Side-chain choices in a nanobody against adenylosuccinate lyase

The starting design is a 119-residue nanobody set against a mostly helical patch of adenylosuccinate lyase from Flavobacteriaceae. All structures and binding effects here come from computation, and none should be taken as an experimental measurement.

Target sequence: MNTASFVQKLNQKRLNKDEILTLVELVLDKPELMHPLITTSFEQDALKTSFNASWVLDHTLRNEKTLLLPYLNLYIEGLATVQTESCLRPFAHIVQLTCIAYYKEKHFSFRQVLQKKHLETLTTLCFDWLIGEHKVATKVFAMTSLYYLGLDFLWIHPQLQGILETEIHTGTAGYQSRAKKTLDLLQKQG

Starting nanobody: QVKLEESGGGLVQAGRSLRLSCAASEHISRRSAMGWFRQAPGKERESVAVIEGRSDSTSYADSVKGRFTISRDNAKKTLYLQMNSLKPEDTAVYYCAAFRSQTDKVYSWGQGTQVTVSS

The two are predicted to dock like this:
Amino acid sequence: MNTASFVQKLNQKRLNKDEILTLVELVLDKPELMHPLITTSFEQDALKTSFNASWVLDHTLRNEKTLLLPYLNLYIEGLATVQTESCLRPFAHIVQLTCIAYYKEKHFSFRQVLQKKHLETLTTLCFDWLIGEHKVATKVFAMTSLYYLGLDFLWIHPQLQGILETEIHTGTAGYQSRAKKTLDLLQKQG
Amino acid sequence: QVKLEESGGGLVQAGRSLRLSCAASEHISRRSAMGWFRQAPGKERESVAVIEGRSDSTSYADSVKGRFTISRDNAKKTLYLQMNSLKPEDTAVYYCAAFRSQTDKVYSWGQGTQVTVSS
Repeated sequence: MNTASFVQKLNQKRLNKDEILTLVELVLDKPELMHPLITTSFEQDALKTSFNASWVLDHTLRNEKTLLLPYLNLYIEGLATVQTESCLRPFAHIVQLTCIAYYKEKHFSFRQVLQKKHLETLTTLCFDWLIGEHKVATKVFAMTSLYYLGLDFLWIHPQLQGILETEIHTGTAGYQSRAKKTLDLLQKQG
Repeated sequence: QVKLEESGGGLVQAGRSLRLSCAASEHISRRSAMGWFRQAPGKERESVAVIEGRSDSTSYADSVKGRFTISRDNAKKTLYLQMNSLKPEDTAVYYCAAFRSQTDKVYSWGQGTQVTVSS
């Protein structure tokens, strides 16, 4: 399958789970499709297409996160330019996956490819997602990512703690559950 | 069970080169990475170089970047490590490994080959 045909399959009505997983198998079979998949997910003027692409991307990386490695710079730098709310949940999950691979799993390839500039960009993005008007899942992924980033950048944990202590009282149940777990982890670091 | 067999180790003077080979008994899944690890006496085994199965992305430990090159020949089911500008601190038993790219969990180790770099 060539790039144009692949992008055409993304440019349809909102895809169901089976259709998403079928496209995931195509990307696993032909990893060069990661490039058009990432760039399509950043498209701001084609909401159904970028939505489909973001979910195919997320499910692909849930399956094989190392497919991101050749495109880490493309993803992280491009992500800073995205304004599309409907794609933020899958993007924030991929950021959490990256931070967990780097800090918790200490995955060799992720630790060798990710640079300080990338981690600093992810820090900025995650704070914006946590404090801004976003869906709870995006915030949950952001606060988890910030916990791990804060093991490296020591200023993050005090800021994260302050935000969570202030906002936990007005958060949804999902926010409160993750914030409580995160605050418990922060106390153990303390 | 995938069997891995290293060759090409030996005694070599500092500044010289060696090429390690690792023969696999069968084709390695594209979901797998392959890599070289090393263990110096009294130290923990450490990652040296990795090549990913689907993307062919390569990664190196800082201590070997620019001197070592990992490569693979899928037709021969063989992994290579070209080691240039060898230093005494490169002295170790070198192991070939196959592991899940997703988790870095090794599921097959070679027996190891000794590399000794004299000053």

Residues are numbered sequentially along each chain, without an antibody numbering scheme. The binder's CDR1 offers arginines to target D29 and E64. CDR2 stretches from target L28 across T66 and P70 to S109, and joins the framework around target F108. CDR3 hydrogen-bonds to the target backbone around K65 and to the loop at H107. Each trial makes one mutation in the current lead, initially this design, and is compared with it.

Trial 1. Binder Q102, in CDR3, hydrogen-bonds to the backbone of target R62 and K65 and rests against E64 and K65. What does Q102S do? Result: It ranks far lower, and no reliable pose emerges. Serine is probably too short to reach the backbone groups that the amide engages.

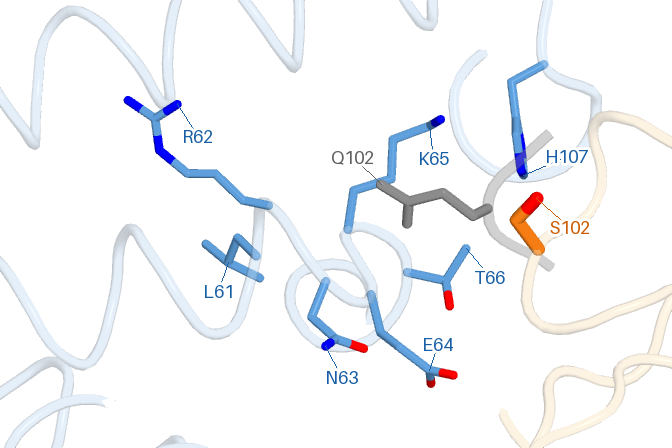
Q102S overlaid on the earlier pose near target R62 and K65, with the old side chain gray, the new one orange and target residues blue. Only one of the repeated predictions is pictured each time, with dashes for its possible hydrogen bonds; the text follows the consensus of the predictions, so the two can differ.

Trial 2. Binder S55, in CDR2, lies against target P70. How does S55T, which adds a methyl group, fare? Result: The mutation is expected to reduce affinity. Threonine still touches P70, but binder E52 loses contact with target L69, so the branched side chain may nudge the loop.

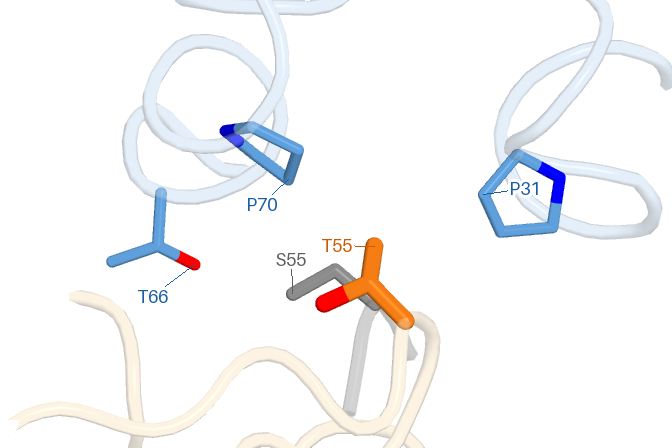
S55T with target P31, T66 and P70.

Trial 3. What happens when Q102R puts a long cation in place of the amide that bonds to target R62 and K65? Result: It is predicted to destabilize the complex severely, leaving the placement uncertain. Arginine may be too large here, and its charge could be unwelcome near those basic residues.

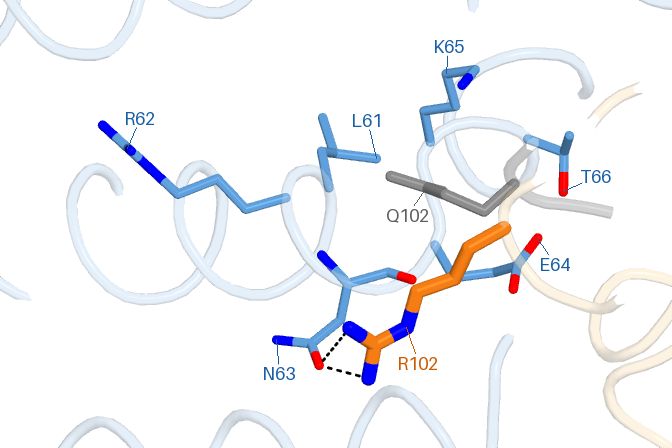
Q102R with target R62, E64 and K65.

Trial 4. Binder D104, in CDR3, sits against target H107 and hydrogen-bonds both to it and to the F108 backbone. What follows from D104A? Result: The design ranks much lower and has no dependable pose. Alanine cannot form side-chain hydrogen bonds, which likely costs the binder an anchor.

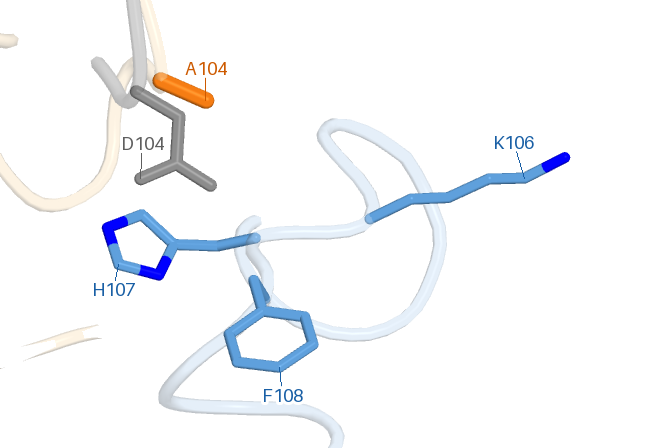
D104A overlaid on the earlier pose, with target H107 and F108.

Trial 5. Binder V50, in CDR2, contacts the ring of target F108. How does V50Y, with a ring of its own, compare? Result: A large drop in affinity is expected, and the binder cannot be placed with confidence. Aromatic rings often pair well, but binder S47, S59 and A61 also surround F108 and may leave too little room.

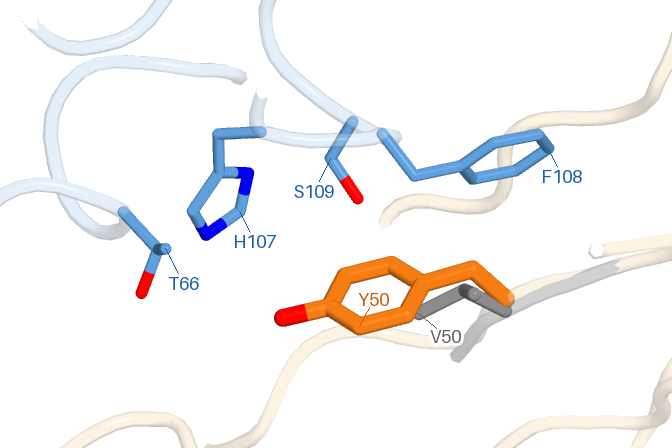
V50Y overlaid on the earlier pose, with target T66 and F108.

Trial 6. Binder E52, in CDR2, lies across target T66 and L69 and hydrogen-bonds to S109. What is the effect of E52S? Result: It ranks far lower, without a trustworthy pose. Serine remains polar but probably lacks the length to span these partners.

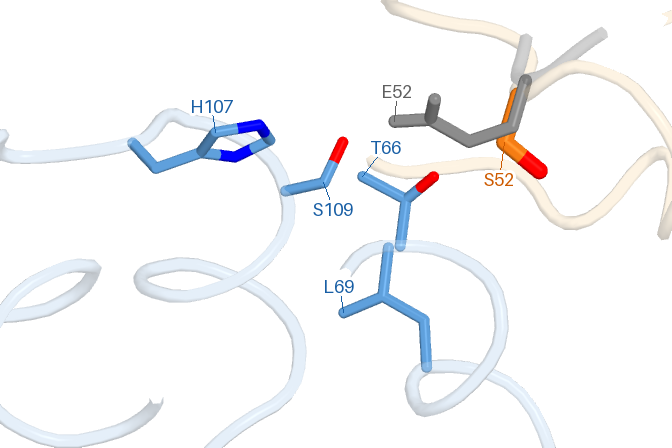
E52S overlaid on the earlier pose, with target T66, L69 and S109.

Trial 7. How does S55N, exchanging a hydroxyl for an amide, suit the spot beside target P70? Result: The prediction is a strongly destabilized complex with no settled arrangement. The contacts offer no clear explanation.

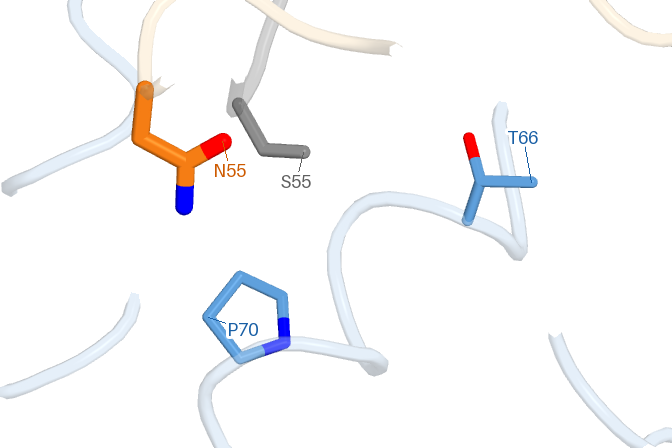
S55N overlaid on the earlier pose, with target T66 and P70.

Trial 8. And what of S55A, which simply removes the hydroxyl from the serine touching target P70? Result: This also ranks much lower and yields no reliable pose. Bulk cannot be the whole story at this position. Serine may help shape the loop, though the contacts do not show how.

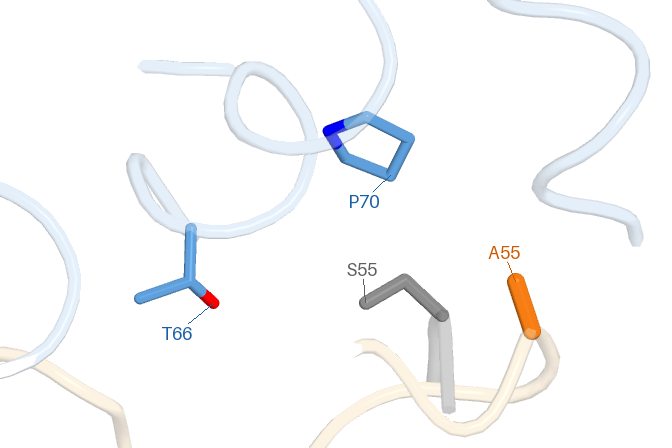
S55A overlaid on the earlier pose, with target T66 and P70.

Trial 9. E52Q keeps the length of the side chain meeting target T66, L69 and S109 but removes its charge. What changes? Result: It is predicted to stabilize the complex and becomes the current lead. Glutamine retains all three contacts, and binder S59 gains a hydrogen bond to S109. A neutral amide plausibly supplies the reach that serine lacks without the cost of partly burying an unpaired charge.

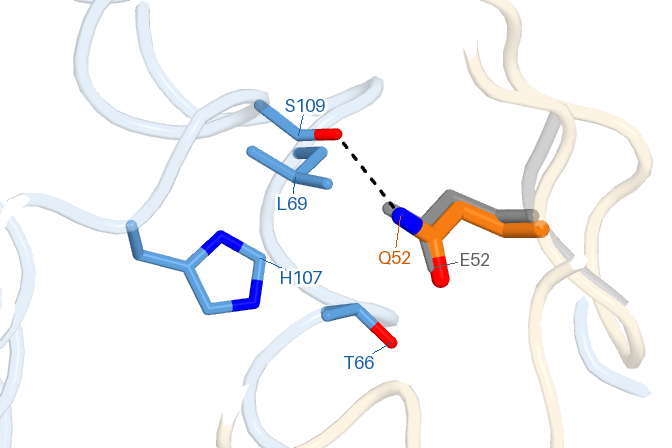
E52Q with target T66, L69 and S109.

Trial 10. Binder R30, in CDR1, forms a salt bridge with target D29 and a hydrogen bond to its backbone. Where does R30L rank? Result: It ranks far lower than the current lead, and its pose is uncertain. Leucine can make neither interaction, which probably loosens this edge of the interface.

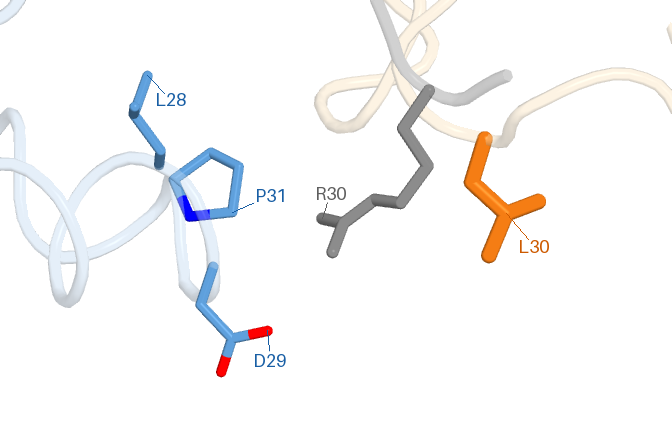
R30L overlaid on the earlier pose, with target L28 and D29.

Trial 11. Binder R54, in CDR2, touches target L28, E64 and L67, with a salt bridge to E64 and a hydrogen bond to the L28 backbone. What does R54H do? Result: Affinity is expected to fall. Histidine touches T66 and L67 and hydrogen-bonds to T66, but the links to L28 and E64 disappear, as does the salt bridge between binder R30 and target D29. One new bond apparently cannot offset those losses.

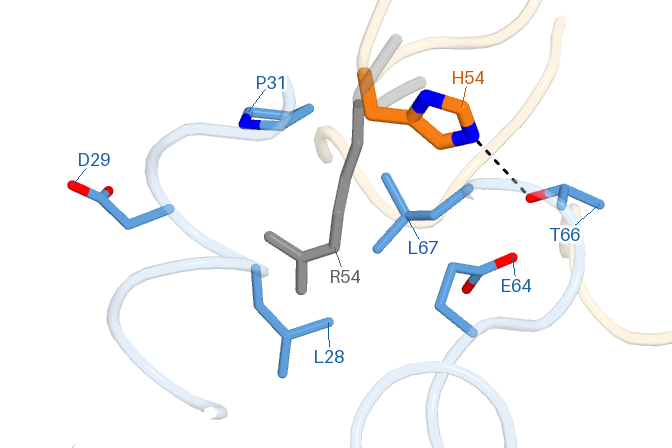
R54H with target L28, E64, T66 and L67.

Trial 12. D104T offers a hydroxyl where a carboxylate bonds to target H107 and the F108 backbone. How does it fare? Result: Marked destabilization is predicted, with no convincing pose. Taken with the alanine variant, this suggests that the site depends on the carboxylate's charge or geometry.

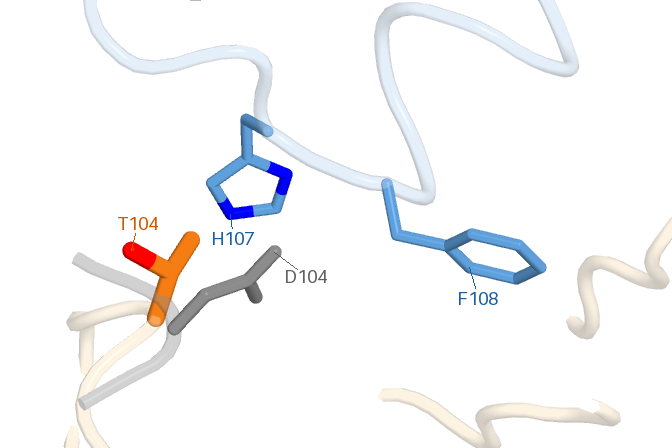
D104T overlaid on the earlier pose, with target H107 and F108.

Trial 13. R30K keeps a positive charge on the residue paired with target D29. What is the outcome? Result: The variant ranks much lower. Lysine only grazes D29, and a new hydrogen bond from binder Q102 to the target N63 backbone does not compensate. Arginine's broad guanidinium group seems necessary to engage side chain and backbone together.

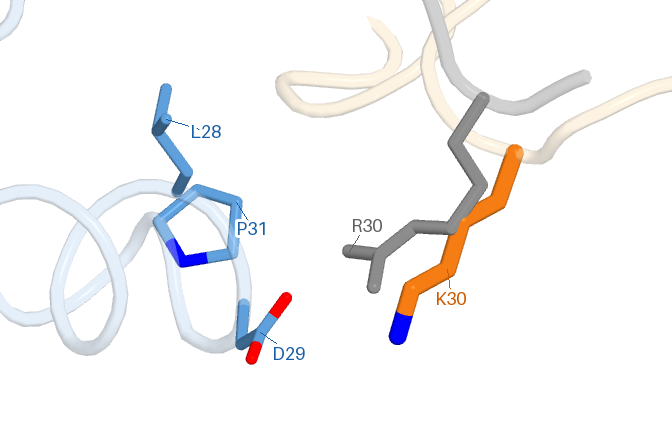
R30K with target L28, D29 and P31.

Trial 14. Binder S57, in CDR2, rests on target P70. What happens with S57G? Result: It is expected to reduce affinity sharply, and no firm pose is found. Glycine removes the side chain available for packing and may make the loop too flexible.

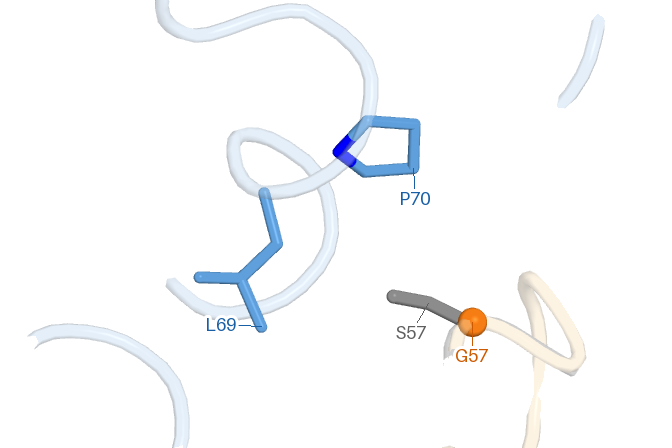
S57G overlaid on the earlier pose, with target L69 and P70.

Trial 15. Binder Q102 uses both its side chain and its backbone to bond to target K65. How does the rigid ring of Q102P fit? Result: The design ranks far lower and cannot be positioned reliably. Proline has neither a side-chain amide nor a backbone NH, and it may also distort CDR3.

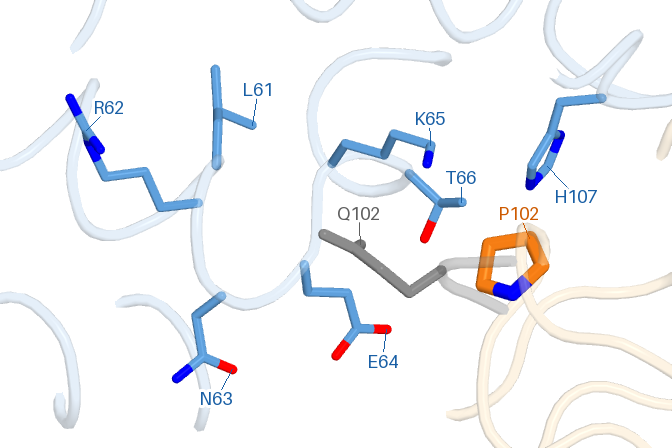
Q102P overlaid on the earlier pose, with target R62, E64 and K65.

Trial 16. Q102N shortens by one carbon the side chain that reaches the backbone of target R62 and K65. What follows? Result: The mutation is expected to enhance affinity and joins E52Q in the current lead. Asparagine keeps both hydrogen bonds to K65 and trades R62 for the N63 backbone, although it packs less. It likely preserves the amide chemistry missing from serine, arginine and proline while having less flexibility to lose on binding.

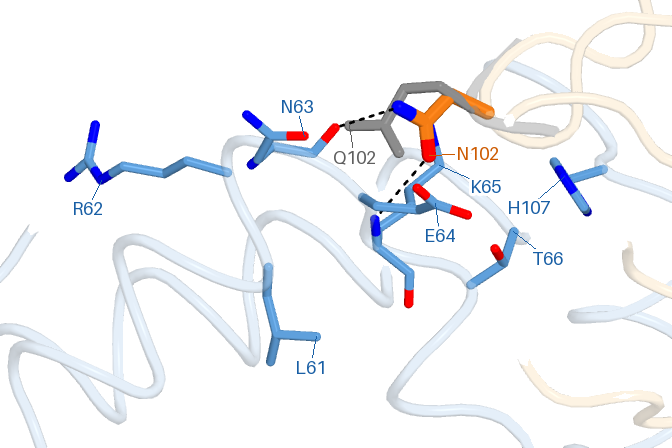
Q102N with target R62, N63 and K65.

Trial 17. What does S57F do, placing an aromatic ring where serine touches only target P70? Result: It ranks higher and is carried into the current lead. Phenylalanine contacts L69 and V113 as well as P70. Covering this hydrophobic patch probably explains the gain, consistent with the loss seen for glycine.

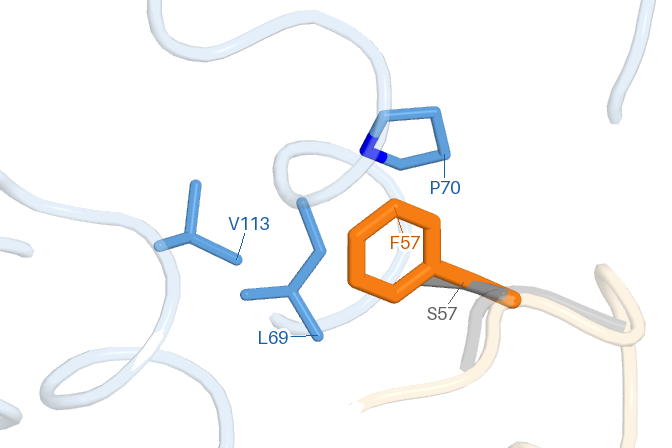
S57F with target L69, P70 and V113.

Trial 18. In the current lead, binder S55 just brushes target P31 and L67. How does the negative charge of S55D affect things? Result: It is predicted to destabilize the complex and is not kept. Aspartate and binder R54 both settle against P31, but R30 and R54 lose their hydrogen bonds to the target backbone, and Q52 leaves L69. The acid may draw the arginines out of position.

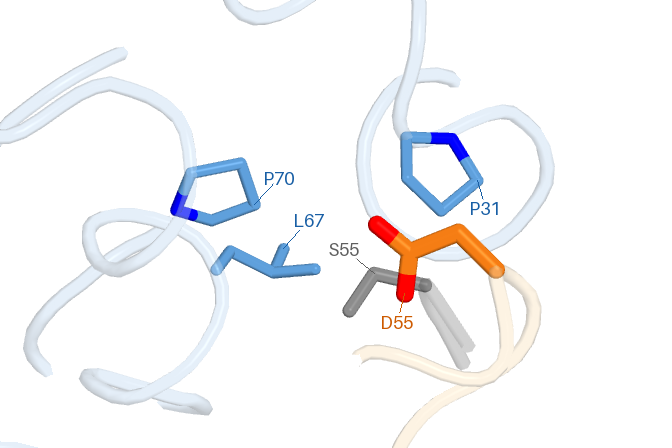
S55D with target P31, L67 and P70.

The best design overall is E52Q/S57F/Q102N. It ranks far higher than the start, and its interface is predicted with confidence.

Final nanobody: QVKLEESGGGLVQAGRSLRLSCAASEHISRRSAMGWFRQAPGKERESVAVIQGRSDFTSYADSVKGRFTISRDNAKKTLYLQMNSLKPEDTAVYYCAAFRSNTDKVYSWGQGTQVTVSS

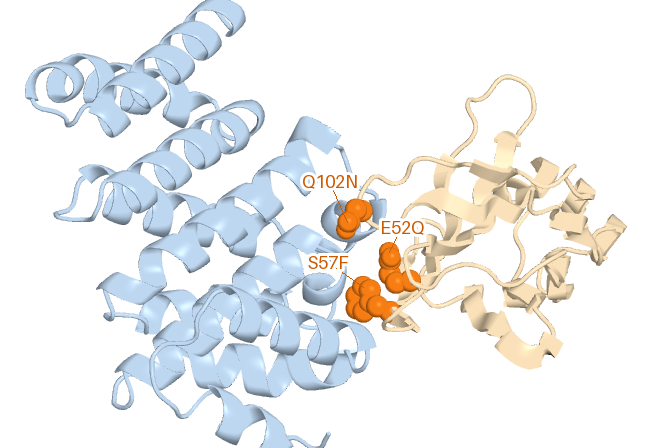
The final complex, with the target pale blue, the binder pale orange and the mutated side chains as orange spheres.

What, then, does this target want from a binder? At the polar contacts, the predictions favor arginine at binder position 30 for target D29, arginine at 54 for L28 and E64, and aspartate at 104 for H107 and the F108 backbone. They favor neutral amides of the appropriate length at two sites: glutamine at 52, spanning target T66, L69 and S109, and asparagine at 102, facing the N63 and K65 backbone.

For packing, they favor phenylalanine at binder 57, over target L69, P70 and V113, and the compact valine at 50, beside F108. Serine outranks every alternative tried at 55, for reasons that remain unclear. The predictions argue against bulk at 50, glycine at 57, serine at 52, loss of the amide at 102 or the carboxylate at 104, and treating lysine or histidine as a stand-in for arginine.